# Mutating a nanobody against MSS4

A leucine on a helix of the target, the guanine nucleotide exchange factor MSS4 from Pancrustacea, offered a greasy foothold beside a set of strands and polar loops. The binder was a nanobody. Structures and outcomes alike came from computation, and none was measured in an assay.

Target: MPDCSENYENEISEGHNVRSIKCKFCNSIILKPSVASFTTVQFQLPLMKQTGGTNHPETEELSLFWMVTDMLMFENVGFSNTVGNNKYLTCADCEAGPIGYYDLSSKKSYVALSRVKHC

Starting binder: QVQLVESGGGLVQPGGSLRLSCAASGFTFIRFAMAWFRQAPGKEREGVSWLKRGGGSATYVDSVKDRFTISRHNANNTVYLQMNMLKPEDTAIYYCAAMLGSLGIGDEELYFYWGQGTQVTVSS

This is the structural model for those sequences.
Amino acid sequence: MPDCSENYENEISEGHNVRSIKCKFCNSIILKPSVASFTTVQFQLPLMKQTGGTNHPETEELSLFWMVTDMLMFENVGFSNTVGNNKYLTCADCEAGPIGYYDLSSKKSYVALSRVKHC
Amino acid sequence: QVQLVESGGGLVQPGGSLRLSCAASGFTFIRFAMAWFRQAPGKEREGVSWLKRGGGSATYVDSVKDRFTISRHNANNTVYLQMNMLKPEDTAIYYCAAMLGSLGIGDEELYFYWGQGTQVTVSS
């Protein structure tokens, strides 16, 4: 079940995150308020594991993402090894993930709204 | 302006020890995992050791395990590499590097900041 609701209207203001984006498991801050841009893209993201393991045969399609164009805007992020044209994103503190993906072609990072807390 | 400045390199006899230091400035040091890489003459640059942003667990390439120790002092924005029982094959330029995070040393493309390097020569 999503953090507060499956409707994220209150988390988006002028296309940006109103609140901090945090890890669901360790509460570490991933992105500060106003840093990310809301976007809708379709992506098959492996199911979430706390350790950020590399073998995730099962995926789900997600469409609601926080997009970041500069990886240095993250307060906290970890990366998997490259898988195809992507790396998966994790919490660097507790290694939970994937919370999103990094597109090697565009160099944009996408954090799934359903995989994080908005507090 | 971001800077990583290595020091402590030099000439040492086989079996000797050196301690490398890397002073960081111009970025928020505690957000970054820190690593040491080395490049021997005519060879590709390779990861040596990696330390996550909070300290604690470290990763080492097998060839230096039990001889090298990475550490960091977050209050002084400094990372260290203690190198013991040095061998001629440890001769290389050693680079300090910073990355946001990874599950280990990771790919070089994830390292955003690099130092200029410090020469270590192990010679009898």
């Amino acid at each position: 079940m999503p953090d507060c609701s499956e409707n994220y209207e209150n988390e988006i203001s002028e296309g940006h995150n109103v609140r901090s984006i945090k890890c669901k498991f360790c509460n570490s801050i991933i992105l500060k308020p106003s840093v990310a841009s809301f976007t809708t893209v379709q992506f098959q993201l492996p199911l979430m594991k706390q350790t950020g393991g590399t073998n995730h045969p099962e995926t789900e399609e997600l469409s609601l993402f926080w997009m970041v164009t500069d990886m240095l805007m993250f307060e906290n992020v970890g990366f998997s090894n490259t898988v195809g044209n992507n790396k998966y994103l994790t919490c660097a503190d507790c290694e939970a993930g994937p919370i999103g993906y990094y597109d090697l072609s565009s160099k944009k990072s996408y954090v799934a709204l359903s995989r994080v807390k908005h507090c | 302006q971001v800077q990583l400045v290595e020091s402590g390199g030099g000439l040492v006899q086989p079996g000797g020890s050196l301690r490398l230091s890397c002073a960081a400035s111009g970025f928020t040091f505690i957000r970054f995992a820190m690593a040491w890489f080395r490049q021997a003459p005519g060879k590709e640059r390779e990861g040596v050791s990696w330390l996550k942003r909070g300290g604690g667990s470290a990763t080492y390439v097998d060839s230096v395990k039990d001889r090298f120790t990475i550490s960091r002092h977050n209050a002084n924005n400094t990372v260290y590499l203690q190198m013991n029982m040095l061998k001629p094959e440890d001769t290389a330029i050693y680079y300090c590097a910073a990355m946001l995070g990874s599950l280990g040393i990771g790919d070089e493309e994830l390292y955003f900041y690099w130092g200029q390097g410090t020469q270590v020569t192990v010679s009898s």

Numbering runs sequentially along each chain, without an antibody scheme. Each trial was compared with the parent, the best design up to that point.

## Trial 1

Under M to S at position 34 and L to I at 103, predicted affinity went down. The binder's M34, in CDR1, had no steady target contact, while L103, in CDR3, lay against the target's E95. The variant could not be placed reliably, so neither mutation could be singled out.

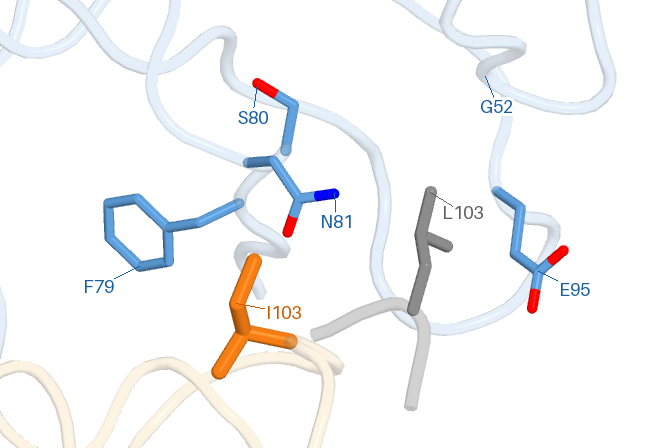
L to I at 103, overlaid on the parent's pose near F79 and E95, with the old side chain gray, the new orange and the target blue. Here and below, any dashes link polar atoms that lie close in one sampled model; the text follows the consensus of the predictions, so the two can differ.

## Trial 2

G to Q at position 101, D to S at 107 and F to N at 112 were likely a setback. In the parent's CDR3, G101 grazed the target's V77–F79 strand, D107 formed a salt bridge with K87, and F112 covered M71 and L72. No dependable pose emerged; polar asparagine may have suited that hydrophobic patch poorly.

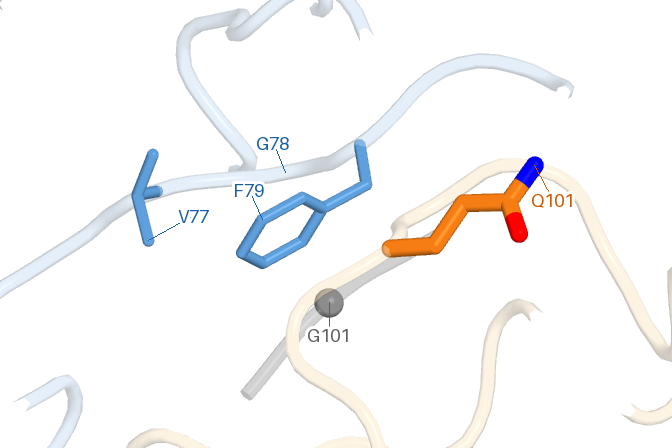
G to Q at 101, beside the target's V77, G78 and F79.

## Trial 3

For K to R at position 52, L to I at 100 and G to I at 101, the model gave impaired binding. The binder's K52, in CDR2, had only brushed the target's A92, D93 and E95, while L100 nestled against M71, L72 and V77. The new pose was uncertain, but adjacent branched side chains may have constrained CDR3.

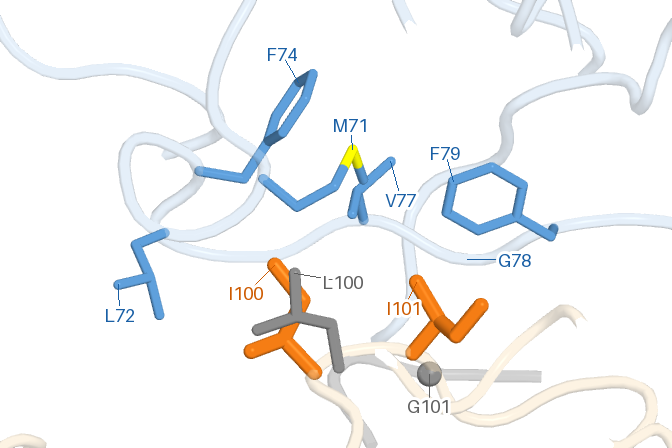
Isoleucines at 100 and 101, near the target's M71, L72, V77 and F79.

## Trial 4

R to E at position 31 with G to S at 101 was, in brief, predicted to be much worse. The binder's R31, in CDR1, had hydrogen-bonded to the backbone of the target's L72 and F74. No convincing complex formed in the model. Glutamate cannot donate such bonds and might have been repelled by the target's E75.

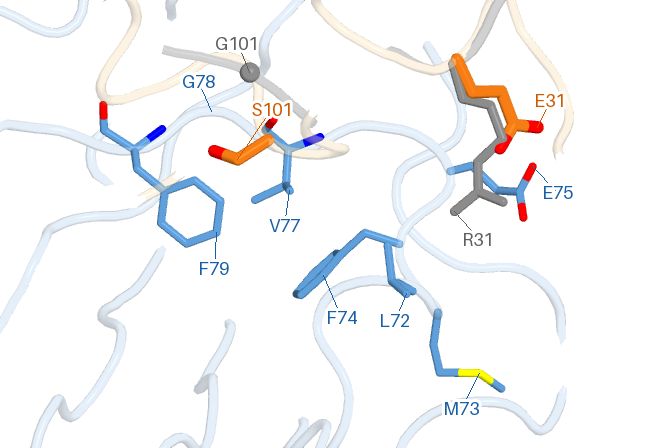
R to E at 31 and G to S at 101, overlaid on the parent's pose near the target's L72, F74, E75 and G78.

## Trial 5

With R to D at position 31, L to D at 110 and F to W at 112, the binder was expected to bind far less readily. Its placement was unresolved. Besides removing R31 again and enlarging F112, the mutations put a charge where CDR3's L110 had rested on the target's F79 and K87, where burying it would probably be costly.

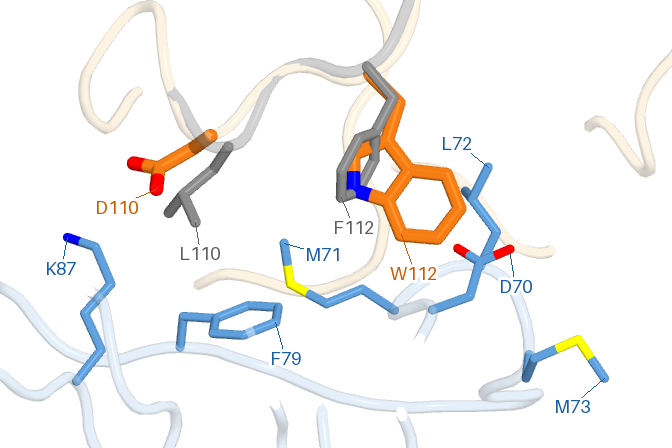
L to D at 110 and F to W at 112, overlaid on the parent's pose near the target's M71, L72, F79 and K87.

## Trial 6

Once F to W at position 32, L to P at 100 and Y to F at 113 were made, the binder was predicted to bind more tightly. The pose shifted. W32, in CDR1, kept the contact with the target's L72, now joined by CDR3's F113, where tyrosine had only skimmed it, and framework V2. P100 met F79 instead of M71, L72 and V77.

The binder's E109 gained packing against N81 and a hydrogen bond to the T82 backbone, while R31 and R53 lost their earlier backbone bonds. Better enclosure of L72 may have outweighed those losses. All three mutations were carried forward.

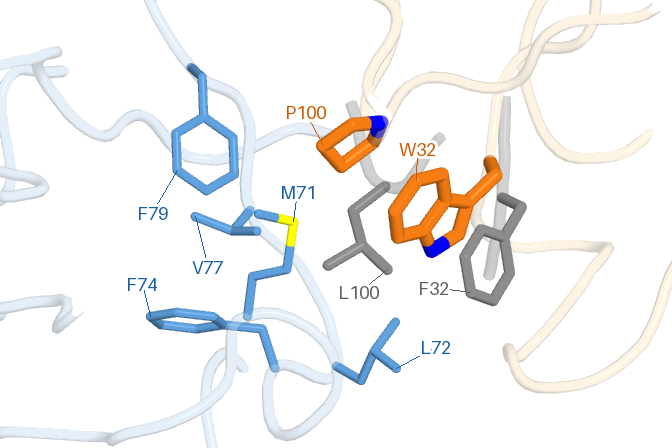
L to P at 100 and F to W at 32, near the target's M71, L72, V77 and F79.

## Trial 7

Under L to F at position 103, F to L at 112 and F to V at 113, computed affinity fell sharply. The parent's L103 still touched the target's E95, F112 now spanned M71, F79 and K87, and F113 met L72. The variant had no trustworthy pose; smaller residues at 112 and 113 may have left gaps.

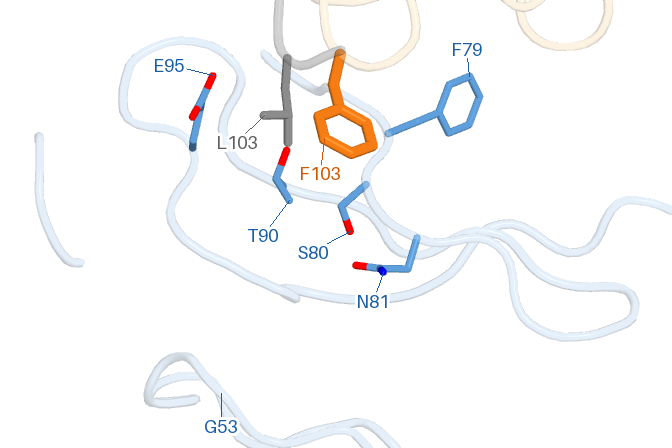
L to F at 103, near the target's F79, T90 and E95.

## Trial 8

G to L at position 26, F to W at 27 and F to L at 112 were likely a major setback. The binder's G26 and F27, in CDR1, had lain at the fringe of the target's L72. With the complex unresolved, crowding there could not be separated from losing the F112 ring.

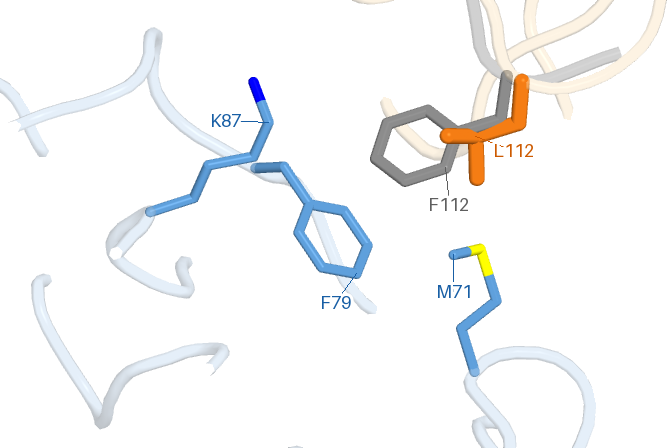
F to L at 112, overlaid on the parent's pose beside the target's M71, F79 and K87.

## Trial 9

The model gave greatly impaired binding for E to D at position 109 with F to H at 112. The binder's E109 had lain against the target's N81, hydrogen-bonded to T82 and paired with K87. No reliable pose was found. Aspartate keeps the charge but may have fallen short, and histidine is more polar than phenylalanine.

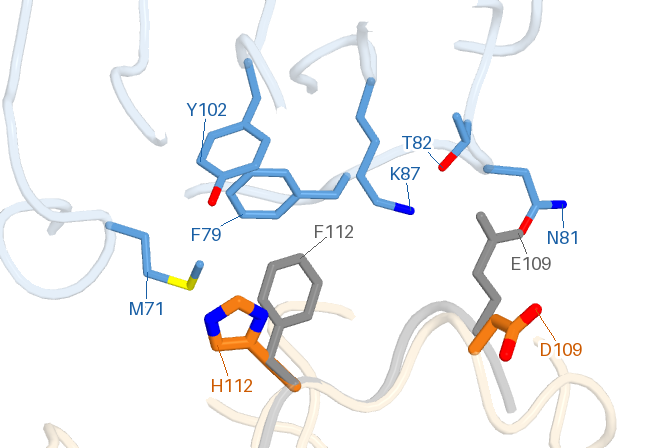
F to H at 112 and E to D at 109, overlaid on the parent's pose near the target's F79, N81, T82 and K87.

## Trial 10

G to E at position 26, R to K at 53 and F to L at 112 came out much worse in the prediction. The binder's R53, in CDR2, had leaned on the target's A92 and formed a salt bridge with D93. Lysine lacks arginine's flat, branching tip, but the pose was unclear and F112 had also gone.

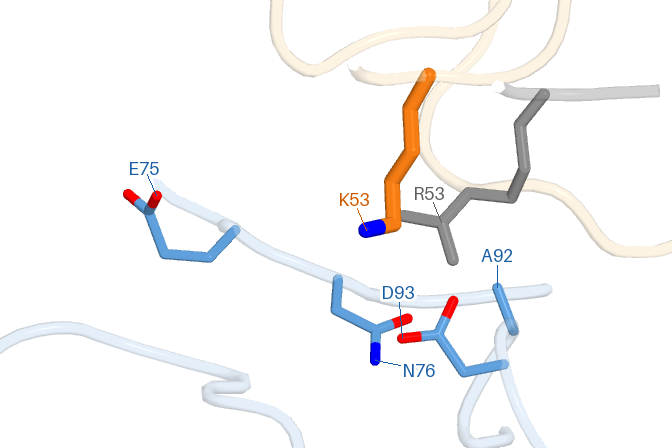
R to K at 53, near the target's N76, A92 and D93.

## Trial 11

With W to F at position 32, G to R at 106 and F to Y at 113, the binder was expected to bind less readily. F32 still met the target's L72, Y113 touched M71 and L72, and R106, like the glycine, found no steady partner. P100 gained V77, but V2 lost L72. These reversions hinted that W32, F113 or both had helped, though R106 clouded the comparison.

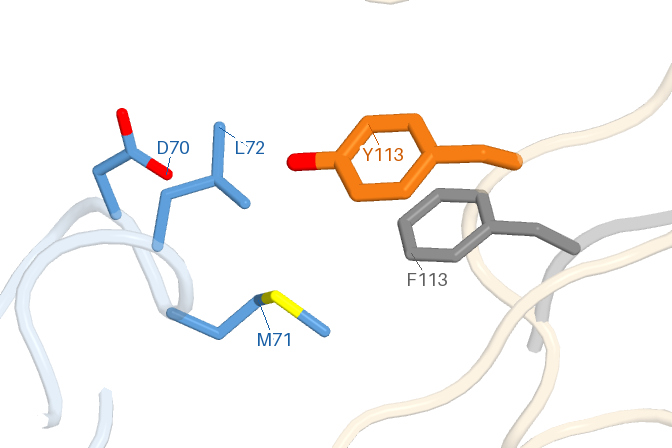
F to Y at 113, near the target's D70, M71 and L72.

## Trial 12

After P to I at position 100 and L to K at 103, modelled binding was far looser. The binder's P100 had sat against the target's F79, and L103 against E95. The variant's position was uncertain. Removing proline may have relaxed a useful CDR3 shape, and lysine's opposite charge to E95 brought no evident rescue.

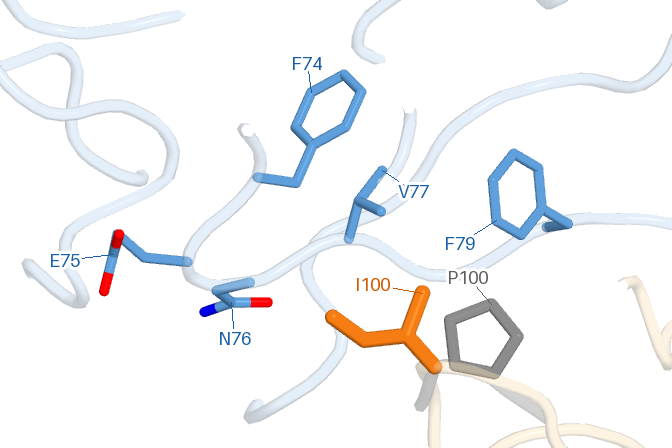
P to I at 100, near the target's V77 and F79.

## Trial 13

Under F to W at position 27 and L to N at 103, predicted affinity dropped steeply. The binder's F27 had only grazed the target's L72, and no clear pose remained. Leucine at 103 may have fitted the carbon stem of E95 better than polar asparagine could.

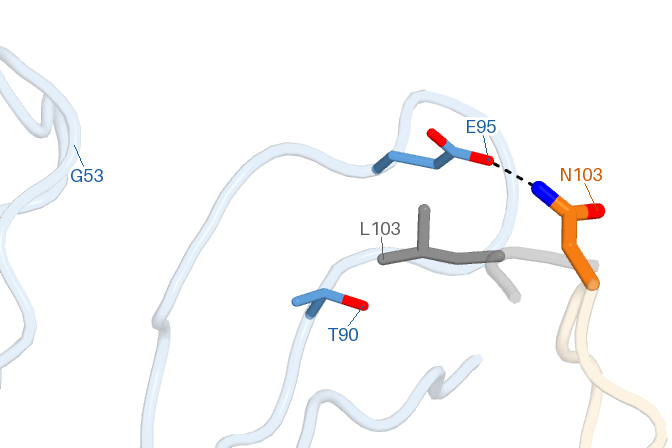
L to N at 103, near the target's G53, T90 and E95.

## Trial 14

R to L at position 31, P to Y at 100 and D to N at 107 were likely a large setback. The parent's R31 hydrogen-bonded to the target's E75 backbone, and D107 to N81. The variant could not be positioned with confidence. Leucine cannot replace arginine's bond, and tyrosine may have crowded F79.

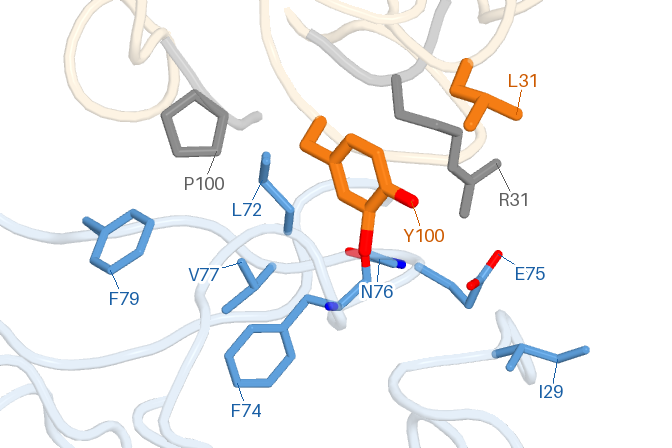
P to Y at 100 and R to L at 31, near the target's E75, V77 and F79.

## Trial 15

For T to I at position 28 with D to S at 107, the model gave greatly improved binding. In CDR1, I28 brushed the target's E75, where threonine had made no steady contact. S107 kept aspartate's hydrogen bond to N81. These small differences did not explain so large a gain. Serine at 107 had also appeared in trial 2, with other companions and another parent. Both mutations were carried forward.

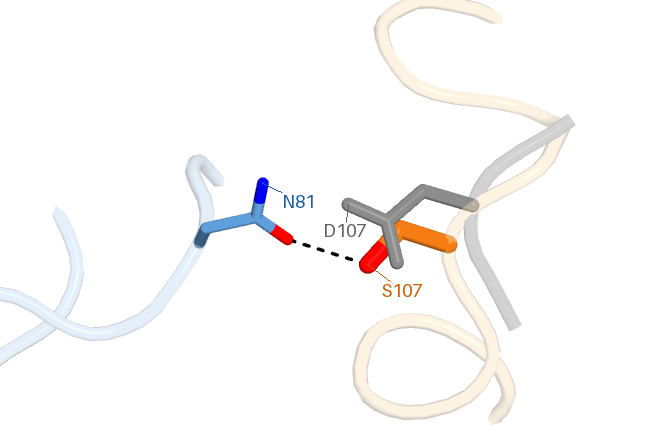
D to S at 107, beside the target's N81.

## Trial 16

R to H at position 53, S to D at 107 and F to L at 112 were predicted to be much worse. The parent's R53 hydrogen-bonded to the target's N76 and the A92 backbone while pairing with D93. Shorter, mostly neutral histidine probably could not do the same, though the unresolved pose left all three mutations suspect.

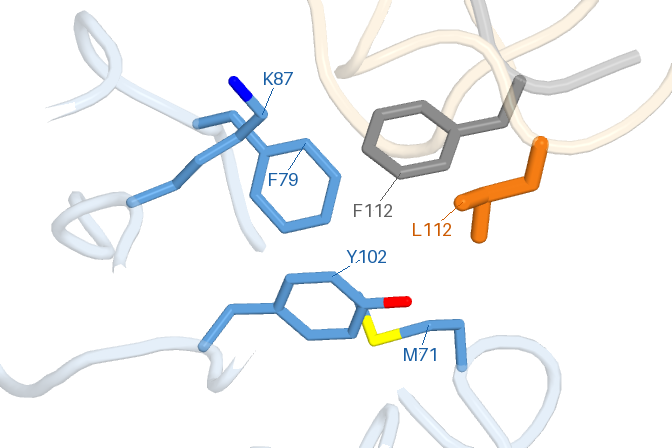
F to L at 112, near the target's M71, F79 and K87.

## Trial 17

With L to K at position 103 and F to M at 112, the binder was expected to bind far less readily. K103 only skimmed the target's G53, F79, S80 and E95, forming no salt bridge. M112 kept F79 but lost M71 and K87. The binder's S107 and E109 let go of N81, and E109 of the T82 backbone, suggesting that poorer packing had unsettled the neighbouring polar contacts.

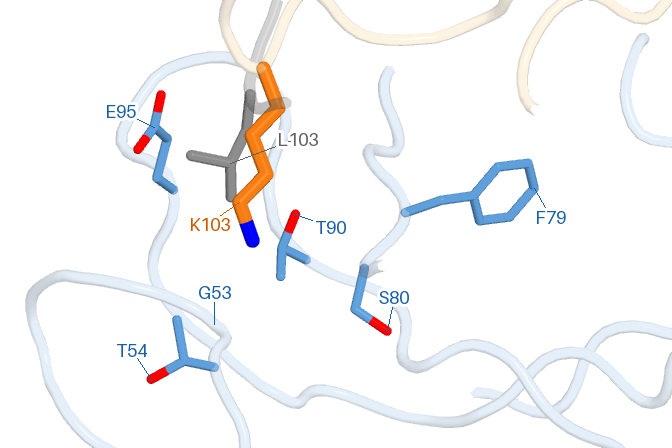
L to K at 103, near the target's F79, S80 and E95.

## Trial 18

Once F to R at position 27, R to I at 31 and L to G at 103 were made, modelled binding was much looser. The parent's R31 held the target's E75 through a backbone bond and a salt bridge. No credible pose emerged. Isoleucine could supply neither interaction, glycine left nothing to rest on E95, and R27 put a charge near L72.

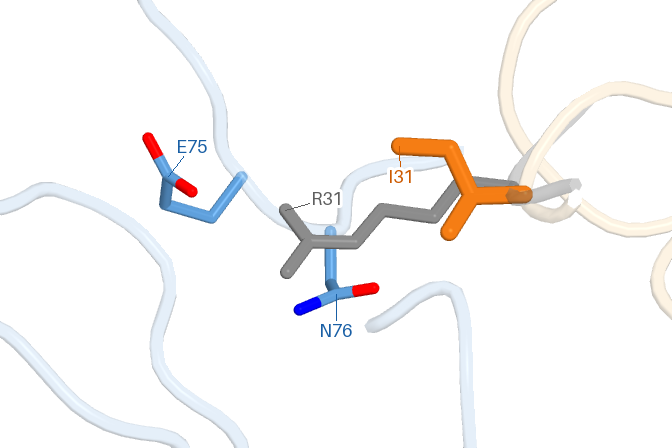
R to I at 31, overlaid on the parent's pose beside the target's E75 and N76.

## The final design and what the target favors

The best design came from trial 15 and carried I28, W32, P100, S107 and F113. It was predicted to bind far better than the start, with moderate confidence in its interface.

Final binder: QVQLVESGGGLVQPGGSLRLSCAASGFIFIRWAMAWFRQAPGKEREGVSWLKRGGGSATYVDSVKDRFTISRHNANNTVYLQMNMLKPEDTAIYYCAAMPGSLGIGSEELYFFWGQGTQVTVSS

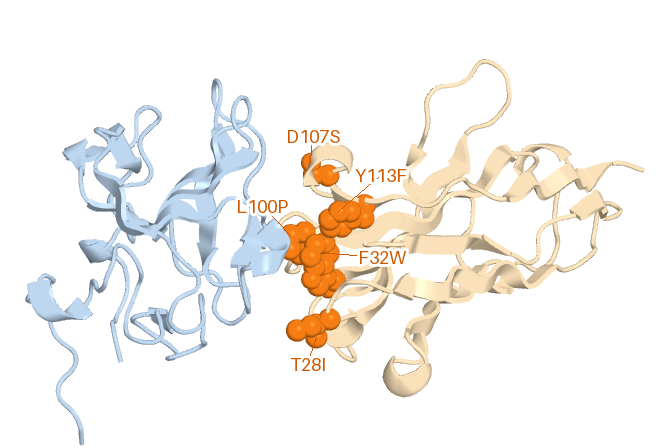
The final complex, with the target pale blue, the binder pale orange and side chains differing from the start as orange spheres.

The predictions favored a hydrophobic core: binder V2, W32 and F113 around the target's L72, P100 and L110 against F79, and F112 across M71, F79 and K87. Around it, they favored long charged side chains, with R31 reaching E75, R53 reaching N76, A92 and D93, and E109 reaching N81, T82 and K87. Small, polar S107 suited N81, and leucine at 103 suited E95. I28 accompanied the largest gain without a clear role.

The predictions argued against removing those arginines, shortening E109, adding charge to the core, or replacing L103 or F112, even with similar residues. Because every trial combined mutations, these preferences remain inferences about individual positions.